Nanobody designs against UPF0235 protein GX298_08445

The surface covered by the starting nanobody ran from a proline-rich loop across neighbouring strands of the target, UPF0235 protein GX298_08445 from Planctomycetota. It was largely hydrophobic, with arginines at its margins. Every structure here was predicted, and every verdict on binding was computed from those structures rather than measured.

Target sequence: MSKRADKTADTSEVSPVPFARFTVKVVPGSSRTQCCGVHDGMMRIRLAAPPEKGKANKALIAYLAGLLSVKKNAVRILSGQAAPIKQIVVEGLDDATVTACLDRATS

Starting nanobody: EVQLVESGGGQVETGGSLRLSCQASGSTSSILLTAWFRQRPGKEREFVATIFTVDDYTTYGSSVKGRFTISRDNAKSTVYLQMNSLKPEDTAVYYCYADLPNSRSWGQGTQVTVSS

Folding the sequences together gives this model.
């Protein structure tokens, strides 16, 4: 009996909802915000923001919105509000578009 | 891992209403969003509505906006789809969907039939 190689493999191709979802890990930063590359399936982002709750999240949303060329209200944090690992959703983009933009932004 | 079970489907006349339920079990605290999709006869599965767990923000497909309402009862781990002003073109199998950080789950679907 073979383990069928991903009879549900189509889940890796396209998110079924009309938005992109990805994971970021916010890491200790410097004076500027930047994408630091993907590790373990998470985009690491150095975030230049005050440590005060709420301000860091707003800065992250603003950074991602600018990077992805969407309005701030199209970017939401779905989980991890108070944690370094956060689940992000972006309305109006697909996963492939977000991946390409984040990769391009990584220096 | 979550399991999703839909209920509430059936036959109703044009202009009528139905409420679908999607009950989740398993790692339900990890659900990021829950959505409804439908597959009309001869068509591909299409998006109907989404609700986000963090803030109950909702979005709808254009063909159902204003007629359908997605909601949830966190205590029961249940998401609802209230369908009003039903039309024959709403006839479809309706599927519940949940997105988790590292997985996706689908229900097996419930049939809705709207007769003229």
């Amino acid at each position: 009996m073979s383990k069928r190689a991903d009879k549900t493999a189509d889940t890796s191709e396209v998110s079924p909802v009309p938005f992109a979802r990805f994971t970021v890990k916010v890491v200790p930063g410097s004076s500027r915000t930047q994408c630091c590359g993907v590790h373990d399936g998470m985009m690491r982002i150095r975030l230049a923001a005050p440590p005060e709750k709420g301000k860091a999240n707003k800065a992250l949303i603003a950074y991602l919105a600018g990077l992805l060329s969407v309005k701030k209200n199209a970017v939401r944090i779905l989980s991890g509000q108070a944690a370094p690992i956060k689940q992000i959703v972006v309305e109006g983009l697909d996963d492939a578009t977000v991946t390409a933009c984040l990769d391009r932004a990584t220096s | 891992e979550v399991q999703l079970v839909e209920s509430g489907g059936g036959q109703v006349e044009t202009g009528g209403s139905l409420r679908l339920s999607c009950q989740a079990s398993g790692s339900t605290s990890s659900i990021l969003l829950t959505a409804w999709f439908r597959q009309r006869p001869g068509k591909e599965r299409e998006f109907v509505a989404t609700i986000f767990t963090v803030d109950d923000y909702t979005t709808y497909g254009s063909s159902v906006k204003g007629r359908f309402t997605i909601s949830r009862d966190n205590a029961k781990s249940t998401v609802y789809l209230q369908m009003n002003s039903l039309k024959p073109e709403d006839t479809a199998v309706y599927y519940c969907y949940a997105d988790l950080p590292n997985s996706r789950s689908w229900g097996q679907g419930t049939q809705v039939t709207v007769s003229s």

Numbering runs sequentially along each chain and follows no antibody scheme. At the start, the binder's framework lay against the target's Pro16, Val17 and Pro18. Its CDR1 and CDR2 covered target Phe19 and Leu78, while CDR2 met target Arg76 and CDR3 met target Arg21. All edits were to the binder.

Design 1. L33F in CDR1 and D55N in CDR2 gave what was expected to be a far weaker binder than the starting design. Binder Leu33 had packed against target Phe19, and binder Asp55 had formed a salt bridge with target Arg76. The variant could not be placed reliably on the target. Crowding by the new ring or loss of the negative charge could have been responsible.

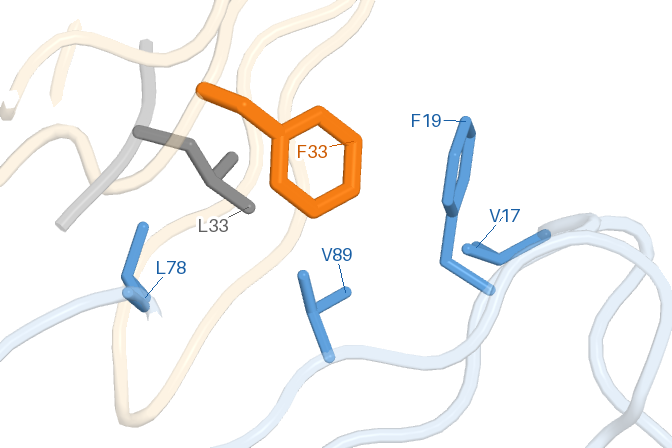
L33F is shown near target Phe19 and Leu78, with the old side chain gray, the new one orange and target residues blue. Each close-up shows one of several predicted models, with close polar atoms joined by dashes; the discussion ignores those that don't recur across predictions.

Design 2. With L32I in CDR1 and Y97F in CDR3, a much weaker binder than the start was expected. Binder Leu32 had rested on target Arg21, Leu78 and Gln87, and binder Tyr97 on target Pro16 and Val17. The edits only moved a branch point and removed a hydroxyl, yet no dependable complex emerged. The old contacts did not explain so large an effect.

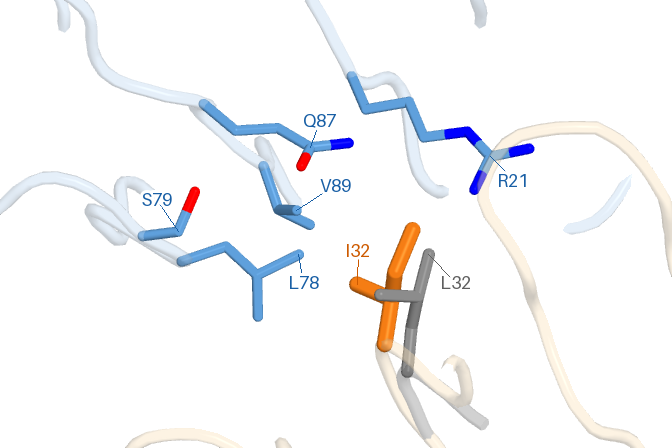
L32I is shown beside target Arg21, Leu78 and Gln87.

Design 3. The CDR2 edits T50L and T59W were expected to make a stronger binder, and this became the best design so far. Binder Leu50 kept the threonine's contact with target Phe19 and also reached Val17. Binder Thr59 had only grazed target Glu91, whereas tryptophan hydrogen-bonded to it and packed against Pro18 and Phe19. Together, the larger side chains probably buried more of this hydrophobic patch.

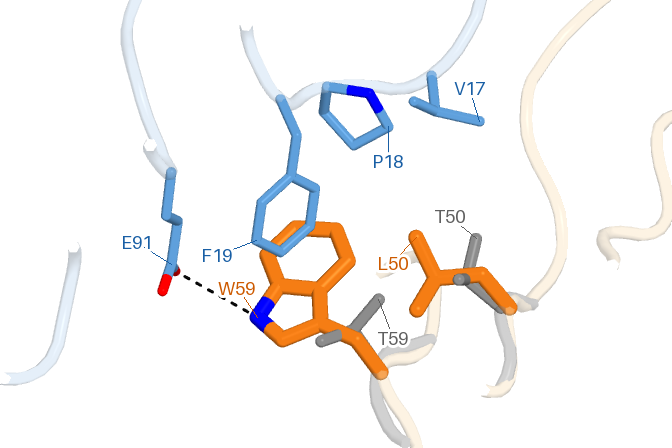
T50L and T59W are shown with target Val17, Pro18, Phe19 and Glu91.

Design 4. Adding F52Y in CDR2 and L100A in CDR3 produced a design expected to be a stronger binder than design 3, and both edits were carried forward. Binder Tyr52 still packed against target Arg76, Leu78 and Val89, and it gave up Phe19 while gaining a hydrogen bond to Glu91, as its hydroxyl allowed. Binder Ala100 kept a backbone hydrogen bond to target Arg21, which needed no large side chain. The nanobody also shifted: its Leu33 and Tyr97 picked up packing on target Phe19 and its Arg104 bonded to the backbone of target Arg21, while some contacts with target Pro16 and Val17 disappeared. Neither edit could be credited alone.

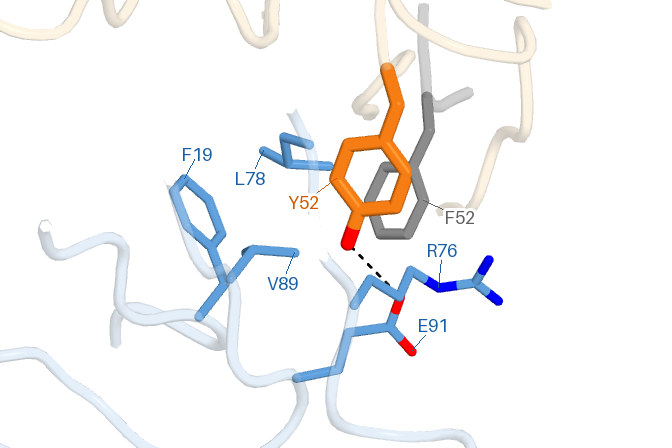
F52Y is shown among target Phe19, Arg76, Leu78, Val89 and Glu91.

Design 5. D99E and R104H, both in CDR3, were expected to yield a far weaker binder than design 4. Binder Asp99 had made a salt bridge with target Arg21. Binder Arg104, though close to that arginine's like charge, had bonded to its backbone and paired with target Asp95. No trustworthy arrangement was found for the variant. A longer acid and a shorter, mostly neutral histidine may have upset this network.

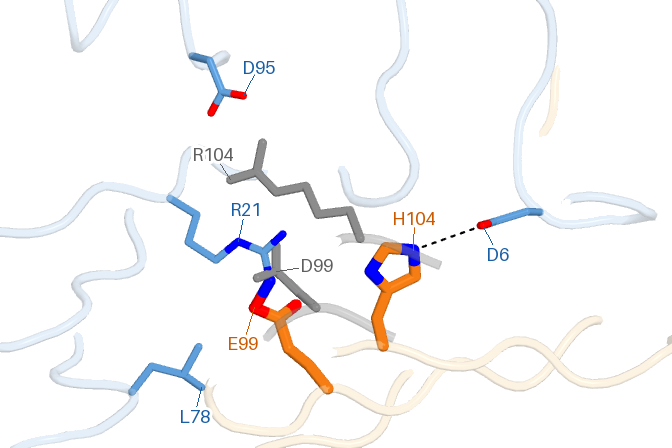
D99E and R104H are shown near target Arg21 and Asp95.

Design 6. The CDR2 pair Y57D and W59I was expected to be about as strong a binder as design 4, which stayed in place. Binder Asp57 replaced the tyrosine's packing on target Arg76 with a salt bridge. Binder Ile59 touched target Glu91 but lacked the tryptophan's reach to Pro18 and Phe19, and binder Val54 left target Leu78. The new charge pair may have offset the lost packing.

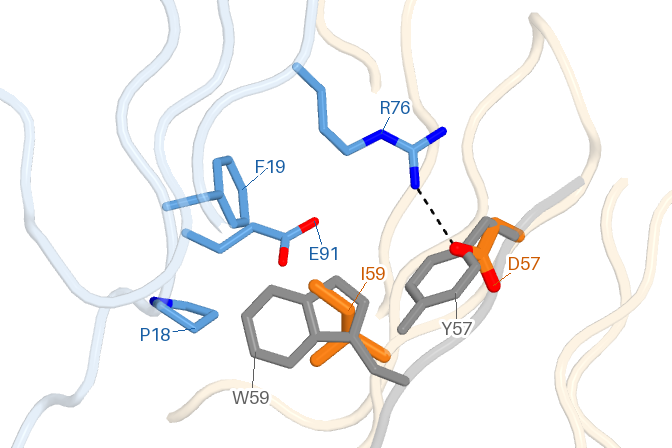
Y57D and W59I are shown with target Pro18, Phe19, Arg76 and Glu91.

Design 7. After the CDR3 edits Y97F and R104S, the expectation was a much weaker binder than the best design so far. Binder Tyr97 had lain against target Phe19, and serine at 104 could not reproduce the arginine's salt bridge to target Asp95. The complex was too uncertain to read. Y97F had now appeared twice with this result, hinting that the hydroxyl mattered, though it was never tested alone.

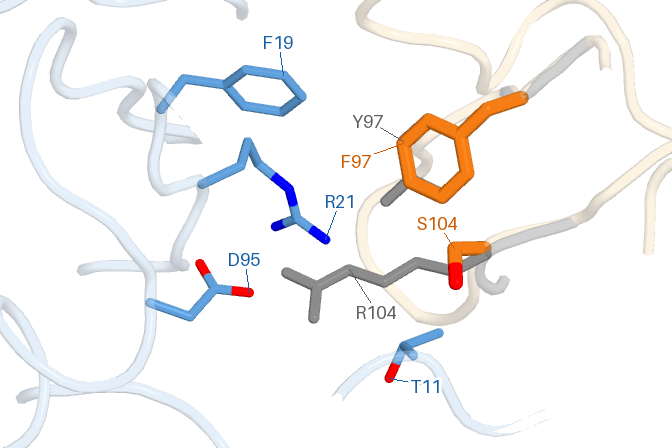
Y97F and R104S, laid onto the earlier design's pose, are shown near target Phe19, Arg21 and Asp95.

Design 8. L33G in CDR1 with L50T in CDR2 was expected to be a far weaker binder than design 4. Both binder leucines had packed against target Phe19. Thr50 still did, but Gly33 made no lasting contact. Binder Trp59 and Tyr97 also lost target Phe19, and binder Arg104 lost its backbone bond to target Arg21. Thinning the hydrophobic cover around that ring apparently loosened the wider interface.

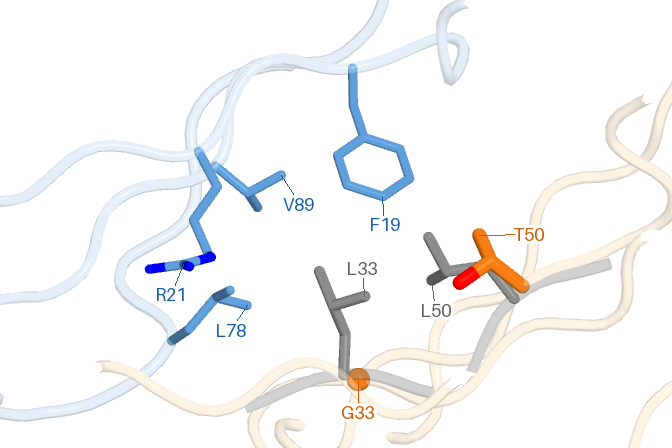
L33G and L50T are shown with target Phe19, Leu78 and Val89.

Design 9. The edits L32G in CDR1 and L50Y in CDR2 left a design expected to be a much weaker binder than design 4. Glycine removed the side chain that had spanned target Arg21, Leu78 and Gln87, while tyrosine put a large ring where leucine had met target Phe19. The binder's position became uncertain, so a gap at one site and crowding at the other were only possibilities.

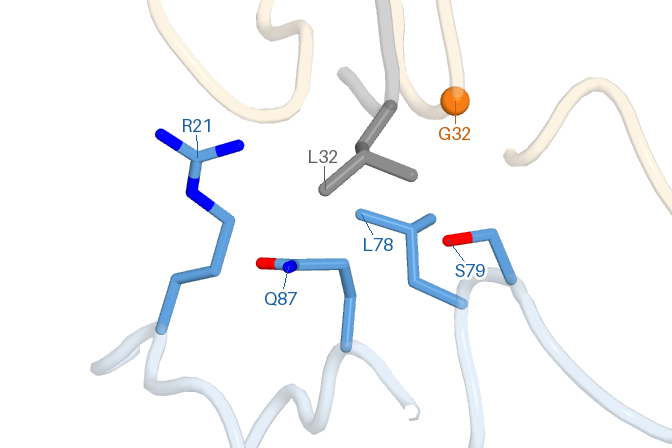
L32G is shown beside target Arg21, Leu78 and Gln87.

Design 10. Combining L33P in CDR1 with R104K in CDR3 was expected to give a far weaker binder than the best design so far. No reliable complex was obtained. Proline could have distorted the backbone where binder Leu33 had packed on target Phe19. Lysine kept the positive charge but lacked the arginine's branched hydrogen-bonding group, at a position that had engaged target Arg21 and Asp95.

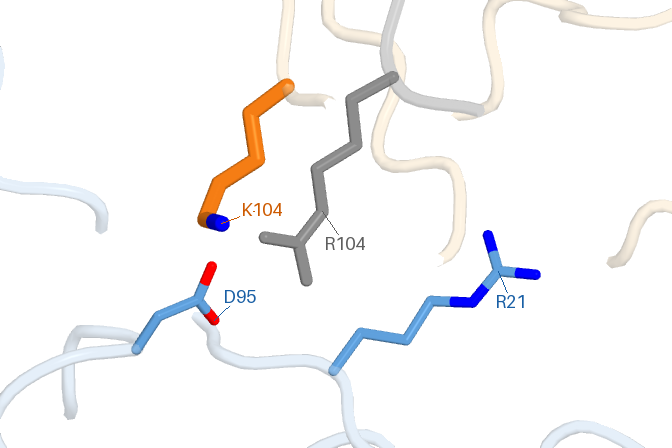
R104K is shown near target Arg21 and Asp95.

Design 11. With L50I and Y52M in CDR2, the design was expected to be neither a stronger nor a weaker binder than design 4, and was not carried forward. Binder Ile50 still packed on target Phe19. Binder Met52 held target Leu78 but lost Arg76, Val89 and the hydrogen bond to Glu91, and binder Trp59 left target Pro18. The contacts did not explain the even result, which suggested that the tyrosine's hydrogen bond was not essential.

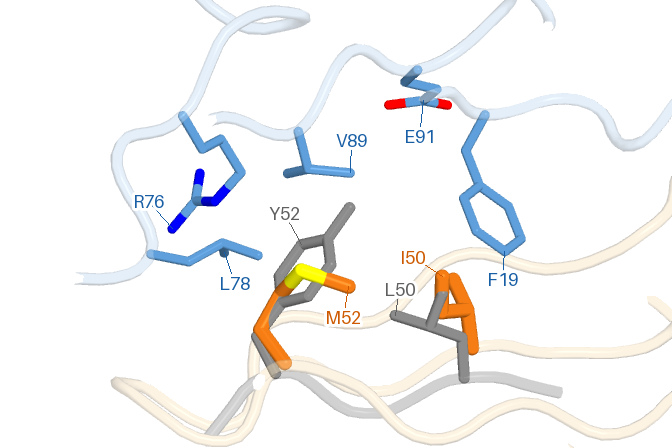
L50I and Y52M are shown among target Phe19, Arg76, Leu78, Val89 and Glu91.

Design 12. P101I and R104K in CDR3 were expected to make an essentially equal binder, so design 4 remained the reference. Binder Ile101 kept the proline's packing on target Gln87 and added a backbone hydrogen bond to Arg21. Binder Lys104 only brushed target Arg21 and had no salt bridge to Asp95. Gain and loss may have cancelled. Lysine's acceptance here made Pro33 the likelier cause of the drop in design 10.

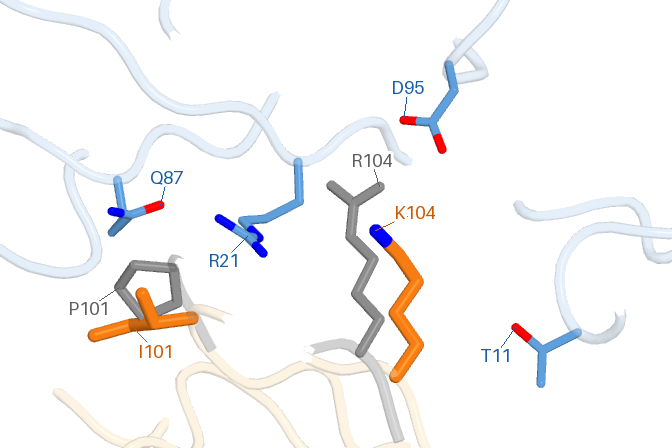
P101I and R104K are shown with target Arg21, Gln87 and Asp95.

Design 13. L50P in CDR2 and D99Q in CDR3 led to what was expected to be a much weaker binder than design 4. Proline replaced a leucine that had packed on target Phe19 and may have strained the binder's backbone. Neutral glutamine could not preserve the aspartate's salt bridge to target Arg21. Without a dependable complex, the two effects could not be separated.

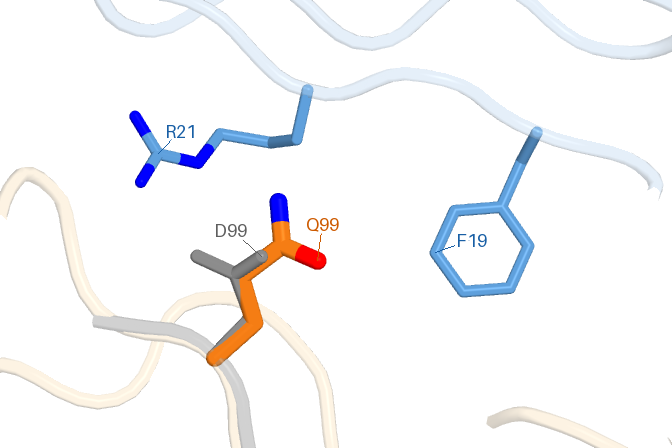
D99Q, laid onto the earlier design's pose, is shown near target Phe19 and Arg21.

Design 14. V54L in CDR2 with D99E in CDR3 was expected to be a weaker binder than the best design so far. Binder Val54 had packed on target Leu78, but the larger leucine only skimmed Ile77, Leu78 and Gln81. Binder Glu99 kept the salt bridge to target Arg21 without the aspartate's packing, and binder Arg104 lost its backbone bond to that residue. The extra length seemed to fit poorly at one or both sites.

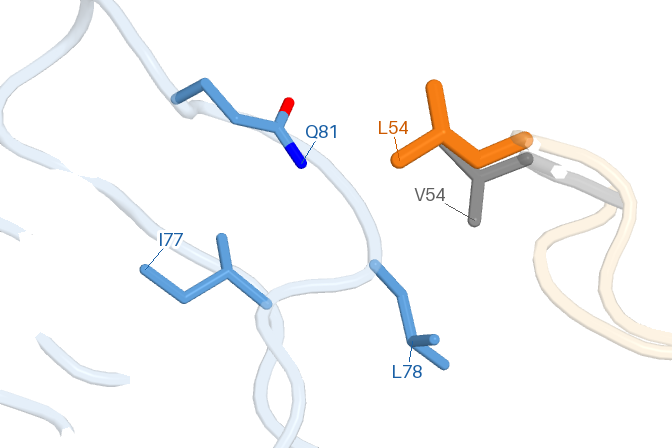
V54L is shown beside target Ile77, Leu78 and Gln81.

Design 15. When Y57D in CDR2 was paired with D99V in CDR3, a far weaker binder than design 4 was expected. The variant had no well-defined position on the target. Exchanging Tyr57's packing on target Arg76 for an acid had been tolerated in design 6. Suspicion therefore fell mainly on binder Val99, which offered no charge to pair with target Arg21.

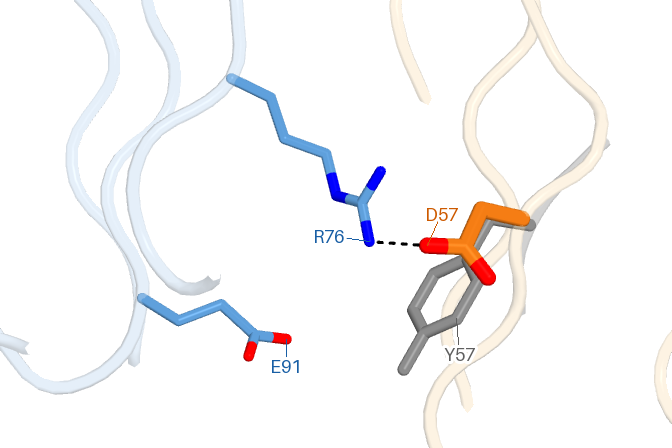
Y57D is shown near target Arg76 and Glu91.

Design 16. Y52Q in CDR2 and R104E in CDR3 were expected to produce a much weaker binder than design 4. The complex could not be modelled reliably. Glutamine put a polar group where the tyrosine ring had covered target Leu78 and Val89, and glutamate reversed the charge that had paired with target Asp95. Either was plausibly costly, since the tolerated methionine and lysine had preserved hydrophobicity and positive charge, respectively.

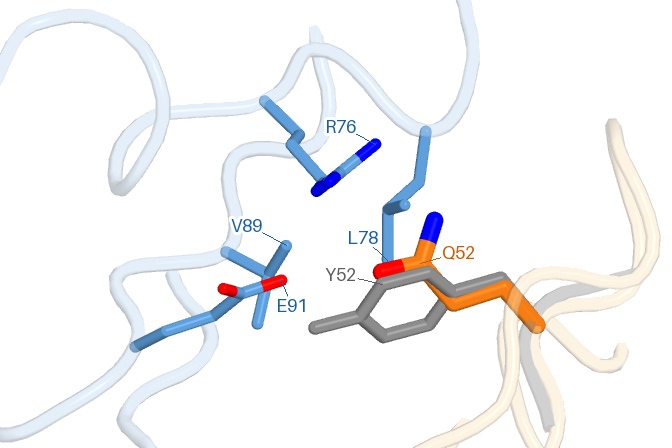
Y52Q, laid onto the earlier design's pose, is shown among target Arg76, Leu78, Val89 and Glu91.

Design 17. L33I in CDR1 and P101I in CDR3 gave a design expected to be a stronger binder than design 4, making it the best design so far. Binder Ile33 kept target Phe19 and also reached Leu78. Binder Ile101 again added a backbone hydrogen bond to target Arg21 while packing on Gln87, this time with the binder's Arg104 retained. Binder Tyr97 moved from target Phe19 to Val17. Broader packing and the added bond may both have helped.

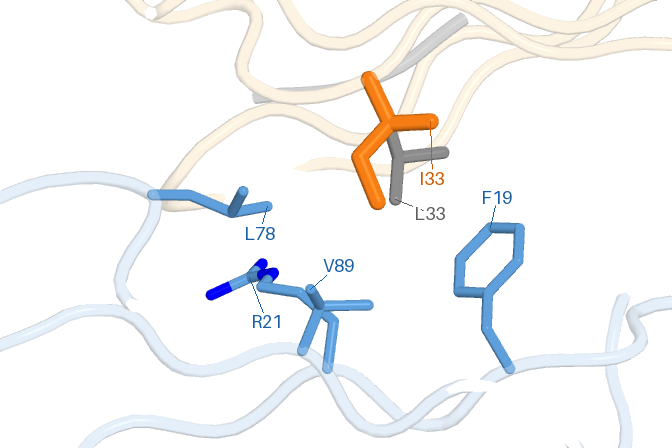
L33I is shown with target Phe19, Leu78 and Val89.

Design 18. I33L in CDR1 together with Y57K in CDR2 was expected to be a weaker binder than design 17. Binder Leu33 held target Phe19 but gave up Leu78. Binder Tyr57 had packed on and hydrogen-bonded to target Arg76, whereas lysine kept only the packing and brought a like charge close. Binder Arg104 also lost its backbone bond to target Arg21. Repulsion and reduced packing were both plausible causes.

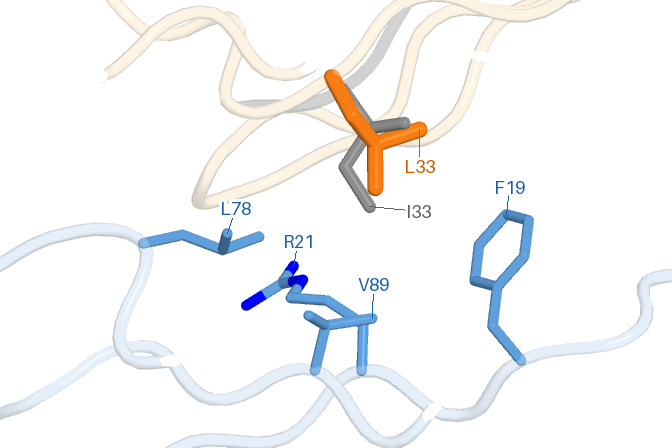
I33L is shown with target Phe19, Leu78 and Val89.

Design 17 was the best overall, carrying L33I, T50L, F52Y, T59W, L100A and P101I. Its interface was predicted with confidence, and it was expected to be a far stronger binder than the start.

Final nanobody: EVQLVESGGGQVETGGSLRLSCQASGSTSSILITAWFRQRPGKEREFVALIYTVDDYTWYGSSVKGRFTISRDNAKSTVYLQMNSLKPEDTAVYYCYADAINSRSWGQGTQVTVSS

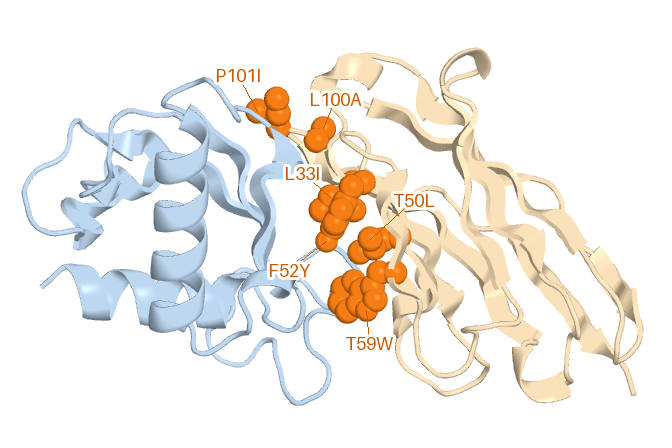
The final complex is shown with the target pale blue, the binder pale orange and side chains that differ from the start as orange spheres.

The predictions favored hydrophobic cover over the target's Phe19, Leu78 and Val89. On the binder, that meant leucine at 32, medium aliphatic side chains at 33 and 50, tyrosine or methionine at 52 and valine at 54. Binder Trp59 reached target Pro18 and Glu91, while Tyr97 and the framework residues Phe37, Phe47 and Trp106 covered the target loop from Pro16 to Pro18.

Around target Arg21, the favored binder residues were aspartate at 99 for the salt bridge, and Ala100 and Ile101 for backbone hydrogen bonds. Arginine at 104 linked that site to target Asp95, with lysine tolerated in one pairing. Facing target Arg76, position 57 accepted tyrosine or, in one pairing, aspartate.

The predictions argued against glycine at 32 or 33, proline or aromatic rings at 33 or 50, glutamine at 52, lysine at 57 and loss of the charge at 99 or 104. Even the conservative L32I and Y97F warranted caution. Because all edits came in pairs, these preferences remained inferences about the individual positions.